# Side-chain substitutions in a minibinder against a Bacillales site-specific integrase

The site on this site-specific integrase from Bacillales mixes hydrophobic helical side chains with histidines, glutamates and an exposed loop. A binder has to cover the nonpolar surface without stranding the polar groups around it. Structures and binding outcomes alike come from computation, with nothing measured.

Target sequence: MTKKDTSLREHVLFHLLIYTGARKGELLALTWDDIDFEAGFIRLWRTLFQTDGKHLFQMPKTRDSKRLISLDNKTLSLLKKWRISQKEEEFANRIISSANNLVFKIEDGTPLRLAYLNEKLNILIKKHNLHPITIHGIRHTHASLLFEAGANIKEVQERLGHADIQMTMNIYTHVTNTLKEQTASKFQKYIEL

Starting binder, 63 residues: MKKKRSKEEKERDKITLFIILYILSPGKESKKSKEAAFNRIVKRYKGRLSKEDIEKLEKIVKQ

Here is the predicted structure of the unmutated complex.
């Protein structure tokens, strides 16, 4: 994989992490069959697990962790660009497409390491002297921003998966204390129209 | 007791996310496109950005 493809891979990974709120293991387990470009959805249904130096794919224990997440057109375009870049690299190196069909993989077709995202995030934070945030903190922030954008608790729960209901409720409680100040004003504005 | 990020730290997490999106946007973006992204962040967080935050963002845009 060229330096240019590695840079684009990093862009796509962090873009998806931020725009979907997905867990890193869910994104690293993603296949192209999980993306419906026409309907604009991504399916999250399994997670990458690492044990004894091996990569394993684990299905969720509950049905509620398996979910569809809508994608905006900018995200879909970025994914199309990444898919083309992957195919061009495979063709240039005479690699036969692997049966695993992973969205994110190294040259031999195996998944990226779980620590990849953490390492790249720490490099970005150091390089640009950013306020520290963790991979999980990005997911927390995604939920907080969804509530600010007007999403209700059910919408956020469905997007993040029900396995993290406590995190969703904690964020919701924090945001709703702020939103209570606006409730009376919203009613007045609506009625006066 | 449980470890909890402060309200200020949570607000800075939002700013950090937008900066990461800006930094990682495709490398072919023009200077005008980067300035538009900067202006969106400043507008969205008007009154919640410190002078230090704005200076950090400006430095990143100039790179």
């Amino acid at each position: 994989m060229t330096k240019k493809d590695t840079s684009l891979r990093e862009h796509v990974l962090f873009h998806l992490l931020i725009y979907t709120g997905a867990r890193k293991g869910e994104l690293l387990a993603l296949t192209w069959d999980d993306i419906d470009f026409e309907a604009g959805f991504i399916r999250l249904w399994r997670t990458l697990f690492q044990t004894d130096g091996k990569h394993l794919f684990q299905m969720p224990k509950t049905r509620d962790s398996k979910r569809l997440i809508s994608l905006d057109n900018k995200t879909l375009s970025l994914l199309k660009k990444w898919r083309i870049s992957q195919k061009e690299e495979e063709f240039a190196n005479r690699i036969i497409s692997s049966a695993n069909n992973l969205v994110f993989k190294i040259e031999d077709g195996t998944p990226l390491r779980l620590a990849y995202l953490n390492e790249k995030l720490n490099i970005l934070i150091k390089k640009h002297n950013l306020h520290p945030i963790t991979i999980h903190g990005i997911r927390h922030t995604h939920a907080s921003l969804l509530f600010e954008a007007g999403a209700n608790i059910k919408e956020v729960q469905e997007r993040l998966g029900h396995a993290d209901i406590q995190m969703t409720m904690n964020i919701y409680t924090h945001v709703t204390n702020t939103l209570k100040e606006q409730t009376a004003s919203k009613f007045q504005k609506y009625i006066e129209l | 007791m449980k470890k909890k990020r402060s309200k200020e730290e949570k607000e800075r997490d939002k700013i950090t996310l937008f900066i990461i999106l800006y930094i990682l946007s495709p490398g072919k973006e023009s200077k005008k496109s980067k300035e538009a992204a900067f202006n969106r962040i400043v507008k969205r967080y008007k009154g919640r950005l410190s002078k230090e935050d704005i200076e950090k963002l400006e430095k990143i845009v100039k790179q």

Each variant is made from, and compared with, the best design so far, called the parent. Substitutions are always in the binder.

## The target loop and its neighboring helices

Variant 1 changes isoleucine 23 to tyrosine and isoleucine 60 to methionine. Predicted affinity is essentially unchanged, and the parent stays. Position 23, in helix 1, loses its packing against target His128, while Met60, in helix 3, newly reaches target His128 and Leu130. The gain may offset the loss.

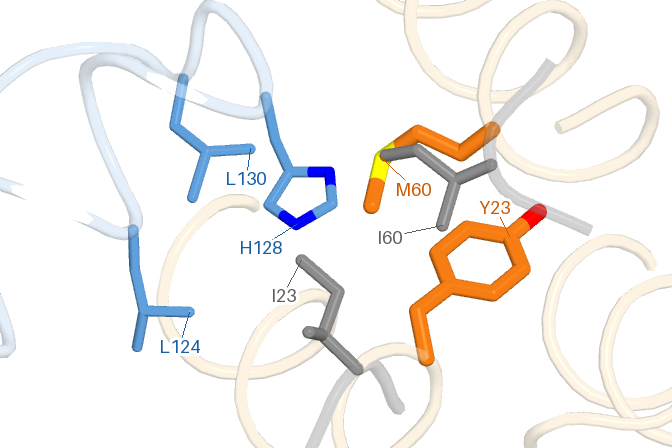
Isoleucine 23 to tyrosine and isoleucine 60 to methionine near target Leu124, His128 and Leu130, with old side chains gray, new ones orange and target residues blue. Only one of the repeated predictions is pictured each time, with dashes for its possible hydrogen bonds; a bond that most other predictions lack is treated as absent in the text.

Once variant 2 changes threonine 16 to lysine and serine 25 to asparagine, the modelled interaction is severely undermined, with no reliable pose. In the parent, Thr16 of helix 1 rests on target Leu130 and hydrogen-bonds to the His131 backbone, while loop residue Ser25 only grazes target His11. A long, charged lysine may fit poorly at 16, although either substitution could be responsible.

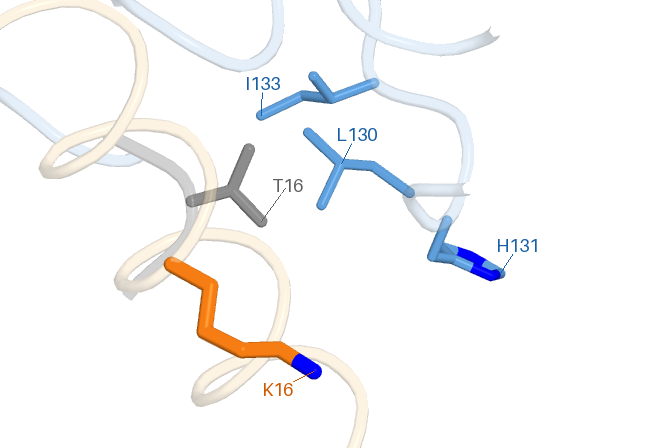
Threonine 16 to lysine beside target Leu130, His131 and Ile133.

Variant 3, with arginine 12 to valine, lysine 14 to tyrosine and isoleucine 23 to asparagine, is predicted to bind far less strongly and cannot be placed with confidence. In the parent, Arg12 lies against target His131 and Ile23 against target His128, while Lys14 packs on target Thr141 and Leu145 and pairs with Glu148. Disturbing so much of helix 1 together may be too costly.

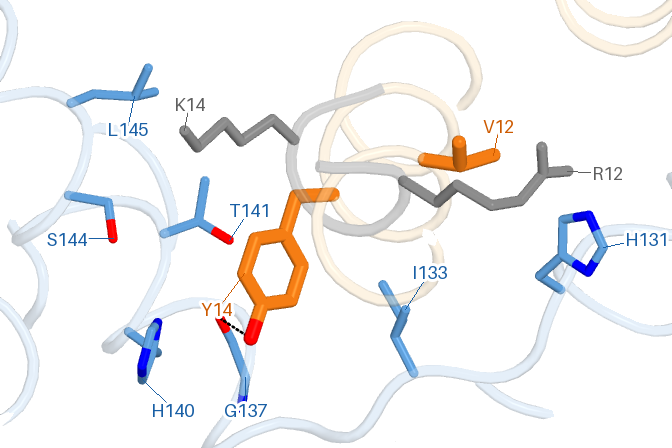
Lysine 14 to tyrosine and arginine 12 to valine near target His131, Thr141 and Leu145.

In variant 4, following arginine 5 to lysine, lysine 14 to glutamine and isoleucine 60 to valine, computed affinity is roughly maintained, and the parent stays. Loop position 5 loses its hydrogen bonds to target His131 and the Pro132 backbone. Gln14 leaves target Thr141, keeps Leu145 and replaces the Glu148 salt bridge with a hydrogen bond. Val60 brushes target His128. A positive charge at 14 seems dispensable.

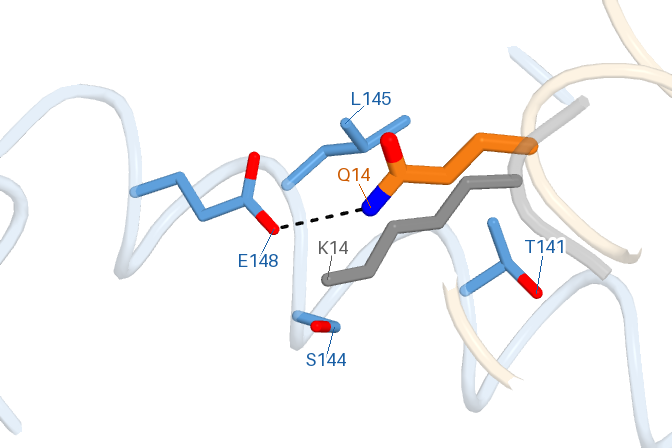
Lysine 14 to glutamine among target Thr141, Ser144, Leu145 and Glu148.

The predicted interaction suffers in variant 5, arginine 5 to tyrosine, and the pose becomes uncertain. Since variant 4 tolerates losing the arginine's hydrogen bonds, the cause may instead be a rigid, uncharged ring near the target loop.

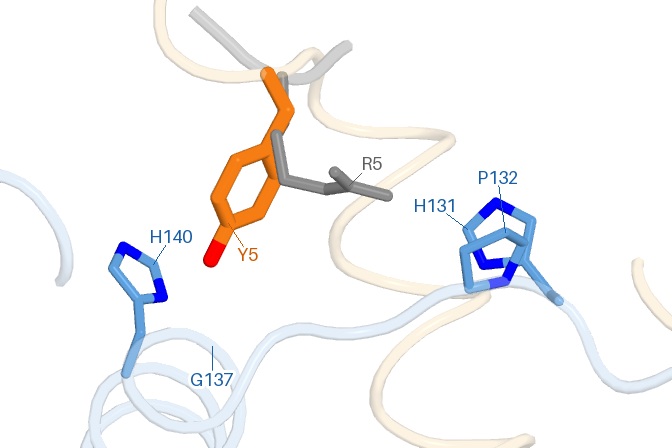
Arginine 5 to tyrosine near target His131, Pro132 and His140.

Variant 6 carries isoleucine 23 to lysine, serine 25 to leucine and arginine 48 to tyrosine; expected affinity about matches that of the parent, which stays. Lys23 still packs on target His128, plausibly through its methylene groups, while loop residues Leu25 and Tyr48 make no lasting contact. Gains elsewhere, including a salt bridge from binder Glu29 to target Lys74, bring no clear benefit.

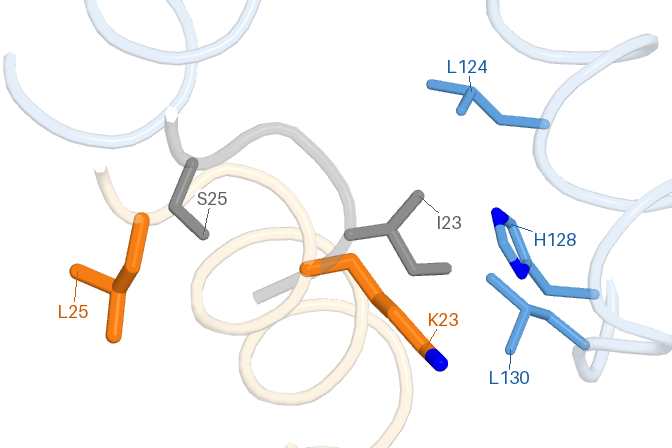
Isoleucine 23 to lysine and serine 25 to leucine, with target Leu124, His128 and Leu130.

Predicted affinity after threonine 16 to tyrosine, variant 7, is reduced, and no dependable pose emerges. Together with variant 2, this suggests that the space beside target Leu130 and the His131 backbone suits a small hydroxyl-bearing residue better than a large side chain.

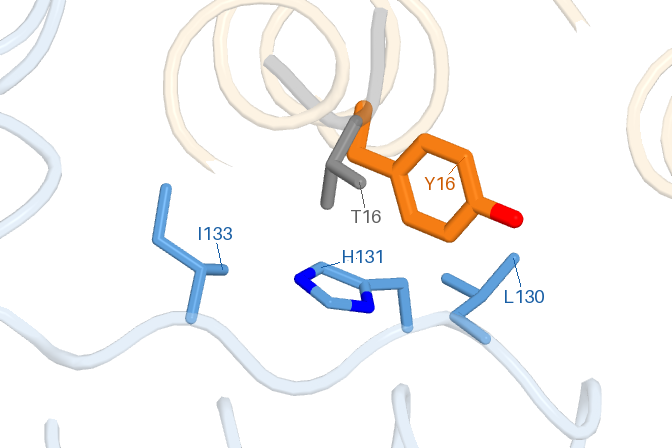
Threonine 16 to tyrosine beside target Leu130, His131 and Ile133.

## The contact face of helix 1 and its flanking loops

Once variant 8 changes arginine 12 to lysine, lysine 14 to glutamine and leucine 17 to valine, the modelled interaction is greatly strengthened, and this becomes the parent. Lys12 stays against target His131. Gln14 packs on target Thr141 and Leu145 and hydrogen-bonds to both Ser144 and Glu148. Val17 keeps target Ile18 and Thr141 but leaves Ile138. The shorter valine may let the helix settle so that the amide reaches both partners. Gln14 brings no net gain in variant 4, however, and no substitution can be credited alone.

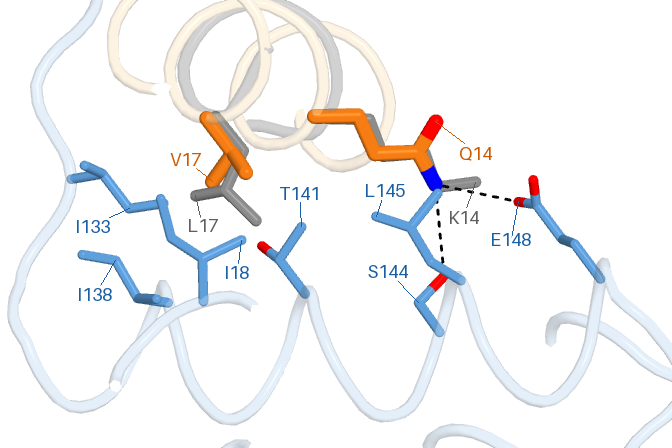
Lysine 14 to glutamine and leucine 17 to valine near target Ile18, Thr141, Ser144 and Glu148.

Variant 9, with lysine 4 to isoleucine and lysine 28 to phenylalanine, is predicted to bind more strongly and is carried forward. Neither loop position touches the target consistently before or after, and binder Arg44 loses a salt bridge to target Glu148. The contacts do not explain the gain.

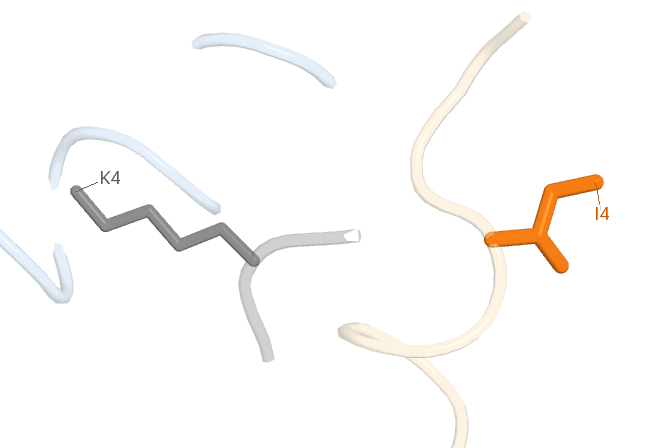
Lysine 4 to isoleucine, with the old binder laid onto the new pose and no target residue close enough to draw.

Following isoleucine 19 to leucine in variant 10, computed affinity increases, giving a new parent. Both isomers pack on target Leu130, but new contacts appear nearby: binder Val17 with target Ile138, binder Ile20 with target Ile18, and binder Ile23 with target Leu130. Moving the branch point away from the backbone apparently seats the whole helix more closely.

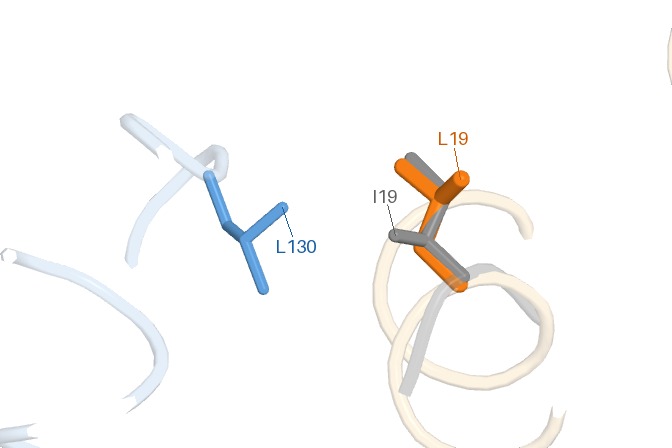
Isoleucine 19 to leucine beside target Leu130.

The predicted interaction suffers in variant 11, which combines valine 17 to alanine, leucine 21 to isoleucine and isoleucine 60 to leucine. Ala17 keeps target Ile18 but loses Ile138 and Thr141. Ile21 preserves packing on target Ile18 and Tyr19, and Leu60 firms up a glancing contact with target His128. An underfilled space at 17 is the likeliest cause.

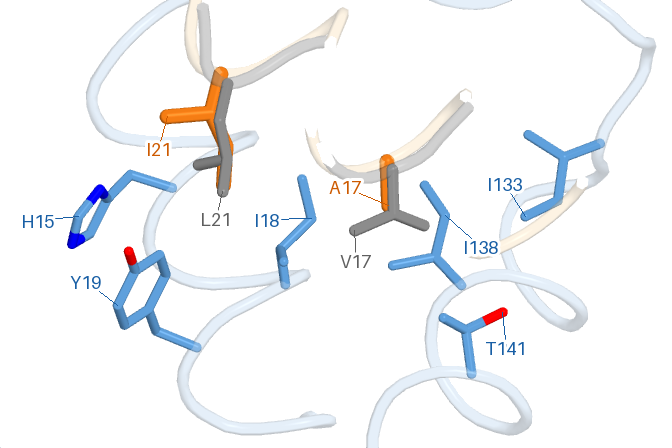
Leucine 21 to isoleucine and valine 17 to alanine near target Ile18, Tyr19, Ile138 and Thr141.

Variant 12 carries lysine 10 to arginine, proline 26 to glycine and glycine 27 to proline; expected affinity is decreased. Position 10, in helix 1, trades a salt bridge with target Glu148 for packing on His174 and Val175. Gly26 loses the proline's contact with target His11, and Pro27 adds none. Binder Phe28 now reaches target Ser7, Leu8 and His11, but this seemingly cannot repay losses that include the bond from binder Gln14 to target Ser144.

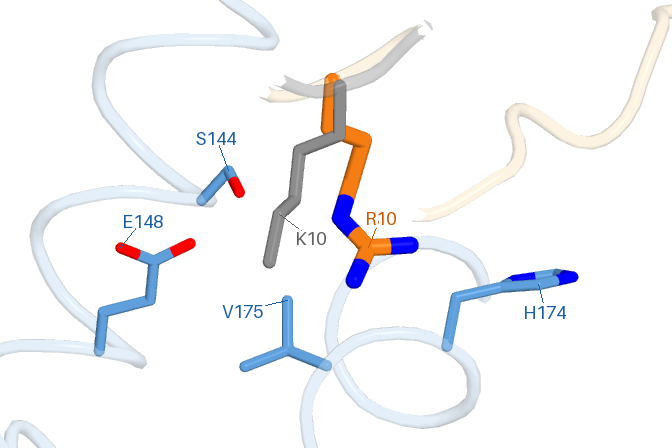
Lysine 10 to arginine near target Ser144, Glu148, His174 and Val175.

In variant 13, predicted affinity after leucine 21 to threonine, serine 25 to asparagine and isoleucine 60 to methionine is sharply reduced. Thr21 keeps target Ile18 but loses Tyr19, and binder Ile20 leaves target Phe14. Asn25 skims target His11 as serine does, and Met60 packs on target His128. A short polar residue at 21 probably covers the hydrophobic surface poorly, though Asn25, shared with variant 2, may contribute.

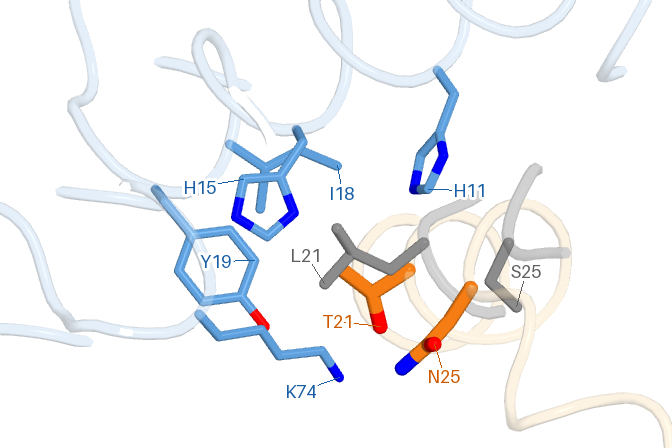
Leucine 21 to threonine and serine 25 to asparagine near target His11, Ile18 and Tyr19.

## Helix 3 and the span of helix 1

Once glutamate 52 to glutamine is made in variant 14, the modelled interaction is preserved much as in the parent, which stays. Neither side chain at this helix 3 position engages the target, so its charge appears to matter little.

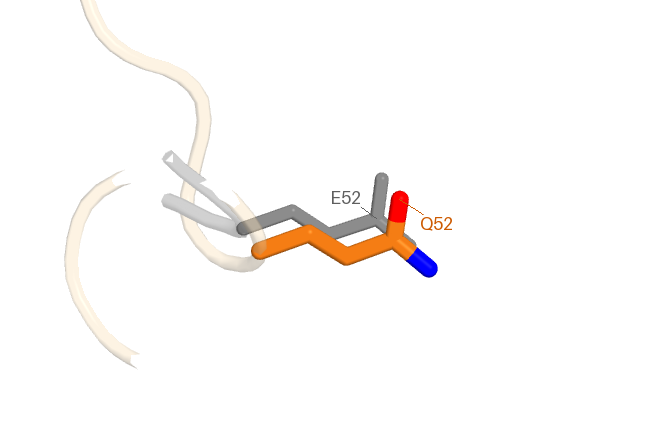
Glutamate 52 to glutamine, with no target residue close enough to draw.

Variant 15, with arginine 48 to lysine and lysine 56 to leucine, is expected to bind less strongly. Position 48 remains out of contact, while Leu56, in helix 3, gains packing on target His128. Meanwhile binder Gln14 loses its bond to target Ser144, and binder Ile20 leaves target Ile18. The added peripheral contact may come at the expense of how helix 1 sits.

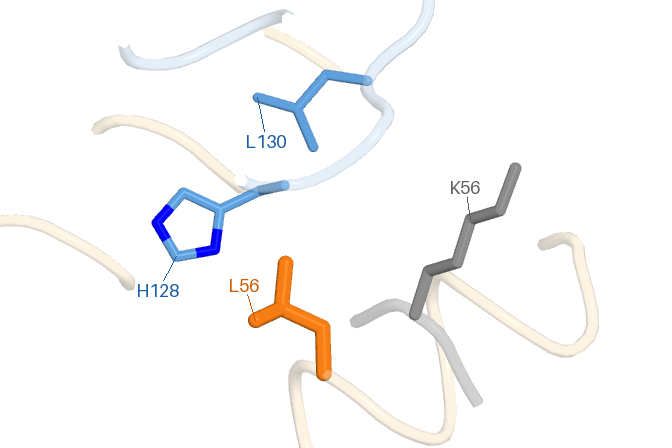
Lysine 56 to leucine near target His128 and Leu130, with the old binder laid onto the new pose.

In variant 16, following aspartate 13 to phenylalanine, phenylalanine 18 to leucine and leucine 24 to glutamine, computed affinity decreases steeply, and the pose shifts. Phe13 adds target His131 to the existing Ile133 contact, whereas Leu18 no longer reaches target Leu145. Gln24 keeps most of the leucine's neighbors but places an amide against target Phe14 and Leu124. Burying that polar group is plausibly costly, though any of these helix 1 changes could contribute.

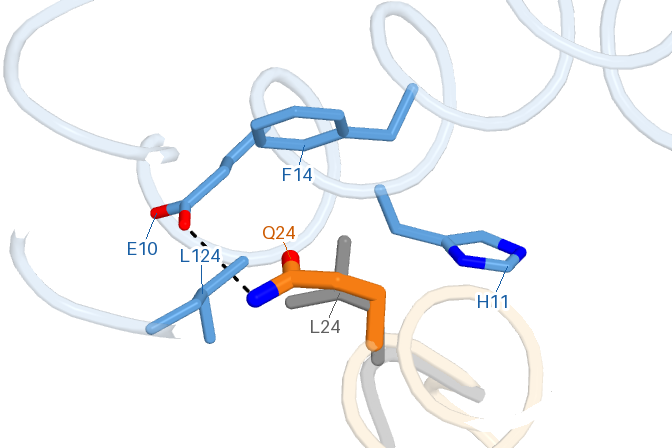
Leucine 24 to glutamine among target Glu10, His11, Phe14 and Leu124.

## What the target wants from a binder

The best design is variant 10, which has a confidently modelled interface and is predicted to bind far better than the start. It carries lysine 4 to isoleucine, arginine 12 to lysine, lysine 14 to glutamine, leucine 17 to valine, isoleucine 19 to leucine and lysine 28 to phenylalanine.

Final binder: MKKIRSKEEKEKDQITVFLILYILSPGFESKKSKEAAFNRIVKRYKGRLSKEDIEKLEKIVKQ

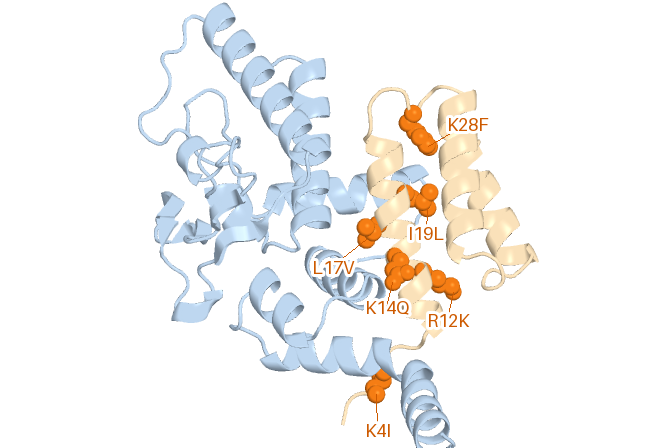
The whole final complex, with the target pale blue, the binder pale orange and side chains that differ from the start as orange spheres.

The predictions favor one closely seated helix with a hydrophobic face. Binder Val17, Ile20, Leu21 and Leu24 cover target Phe14, Ile18, Tyr19, Leu124 and Ile138. Binder Leu19 meets target Leu130, and binder Phe18 meets target Leu145. Polar residues complete the fit: a small Thr16 bonds to the target's His131 backbone, Gln14 bridges target Ser144 and Glu148, and Lys10 pairs with target Glu148.

The predictions disfavor tyrosine at binder position 5 or 16. Less certainly, because these come in combinations, they disfavor lysine at 16, alanine at 17 and polar residues at 21 or 24. Binder positions 23 and 52 appear more tolerant, and extra peripheral contacts seem not to be worth loosening helix 1.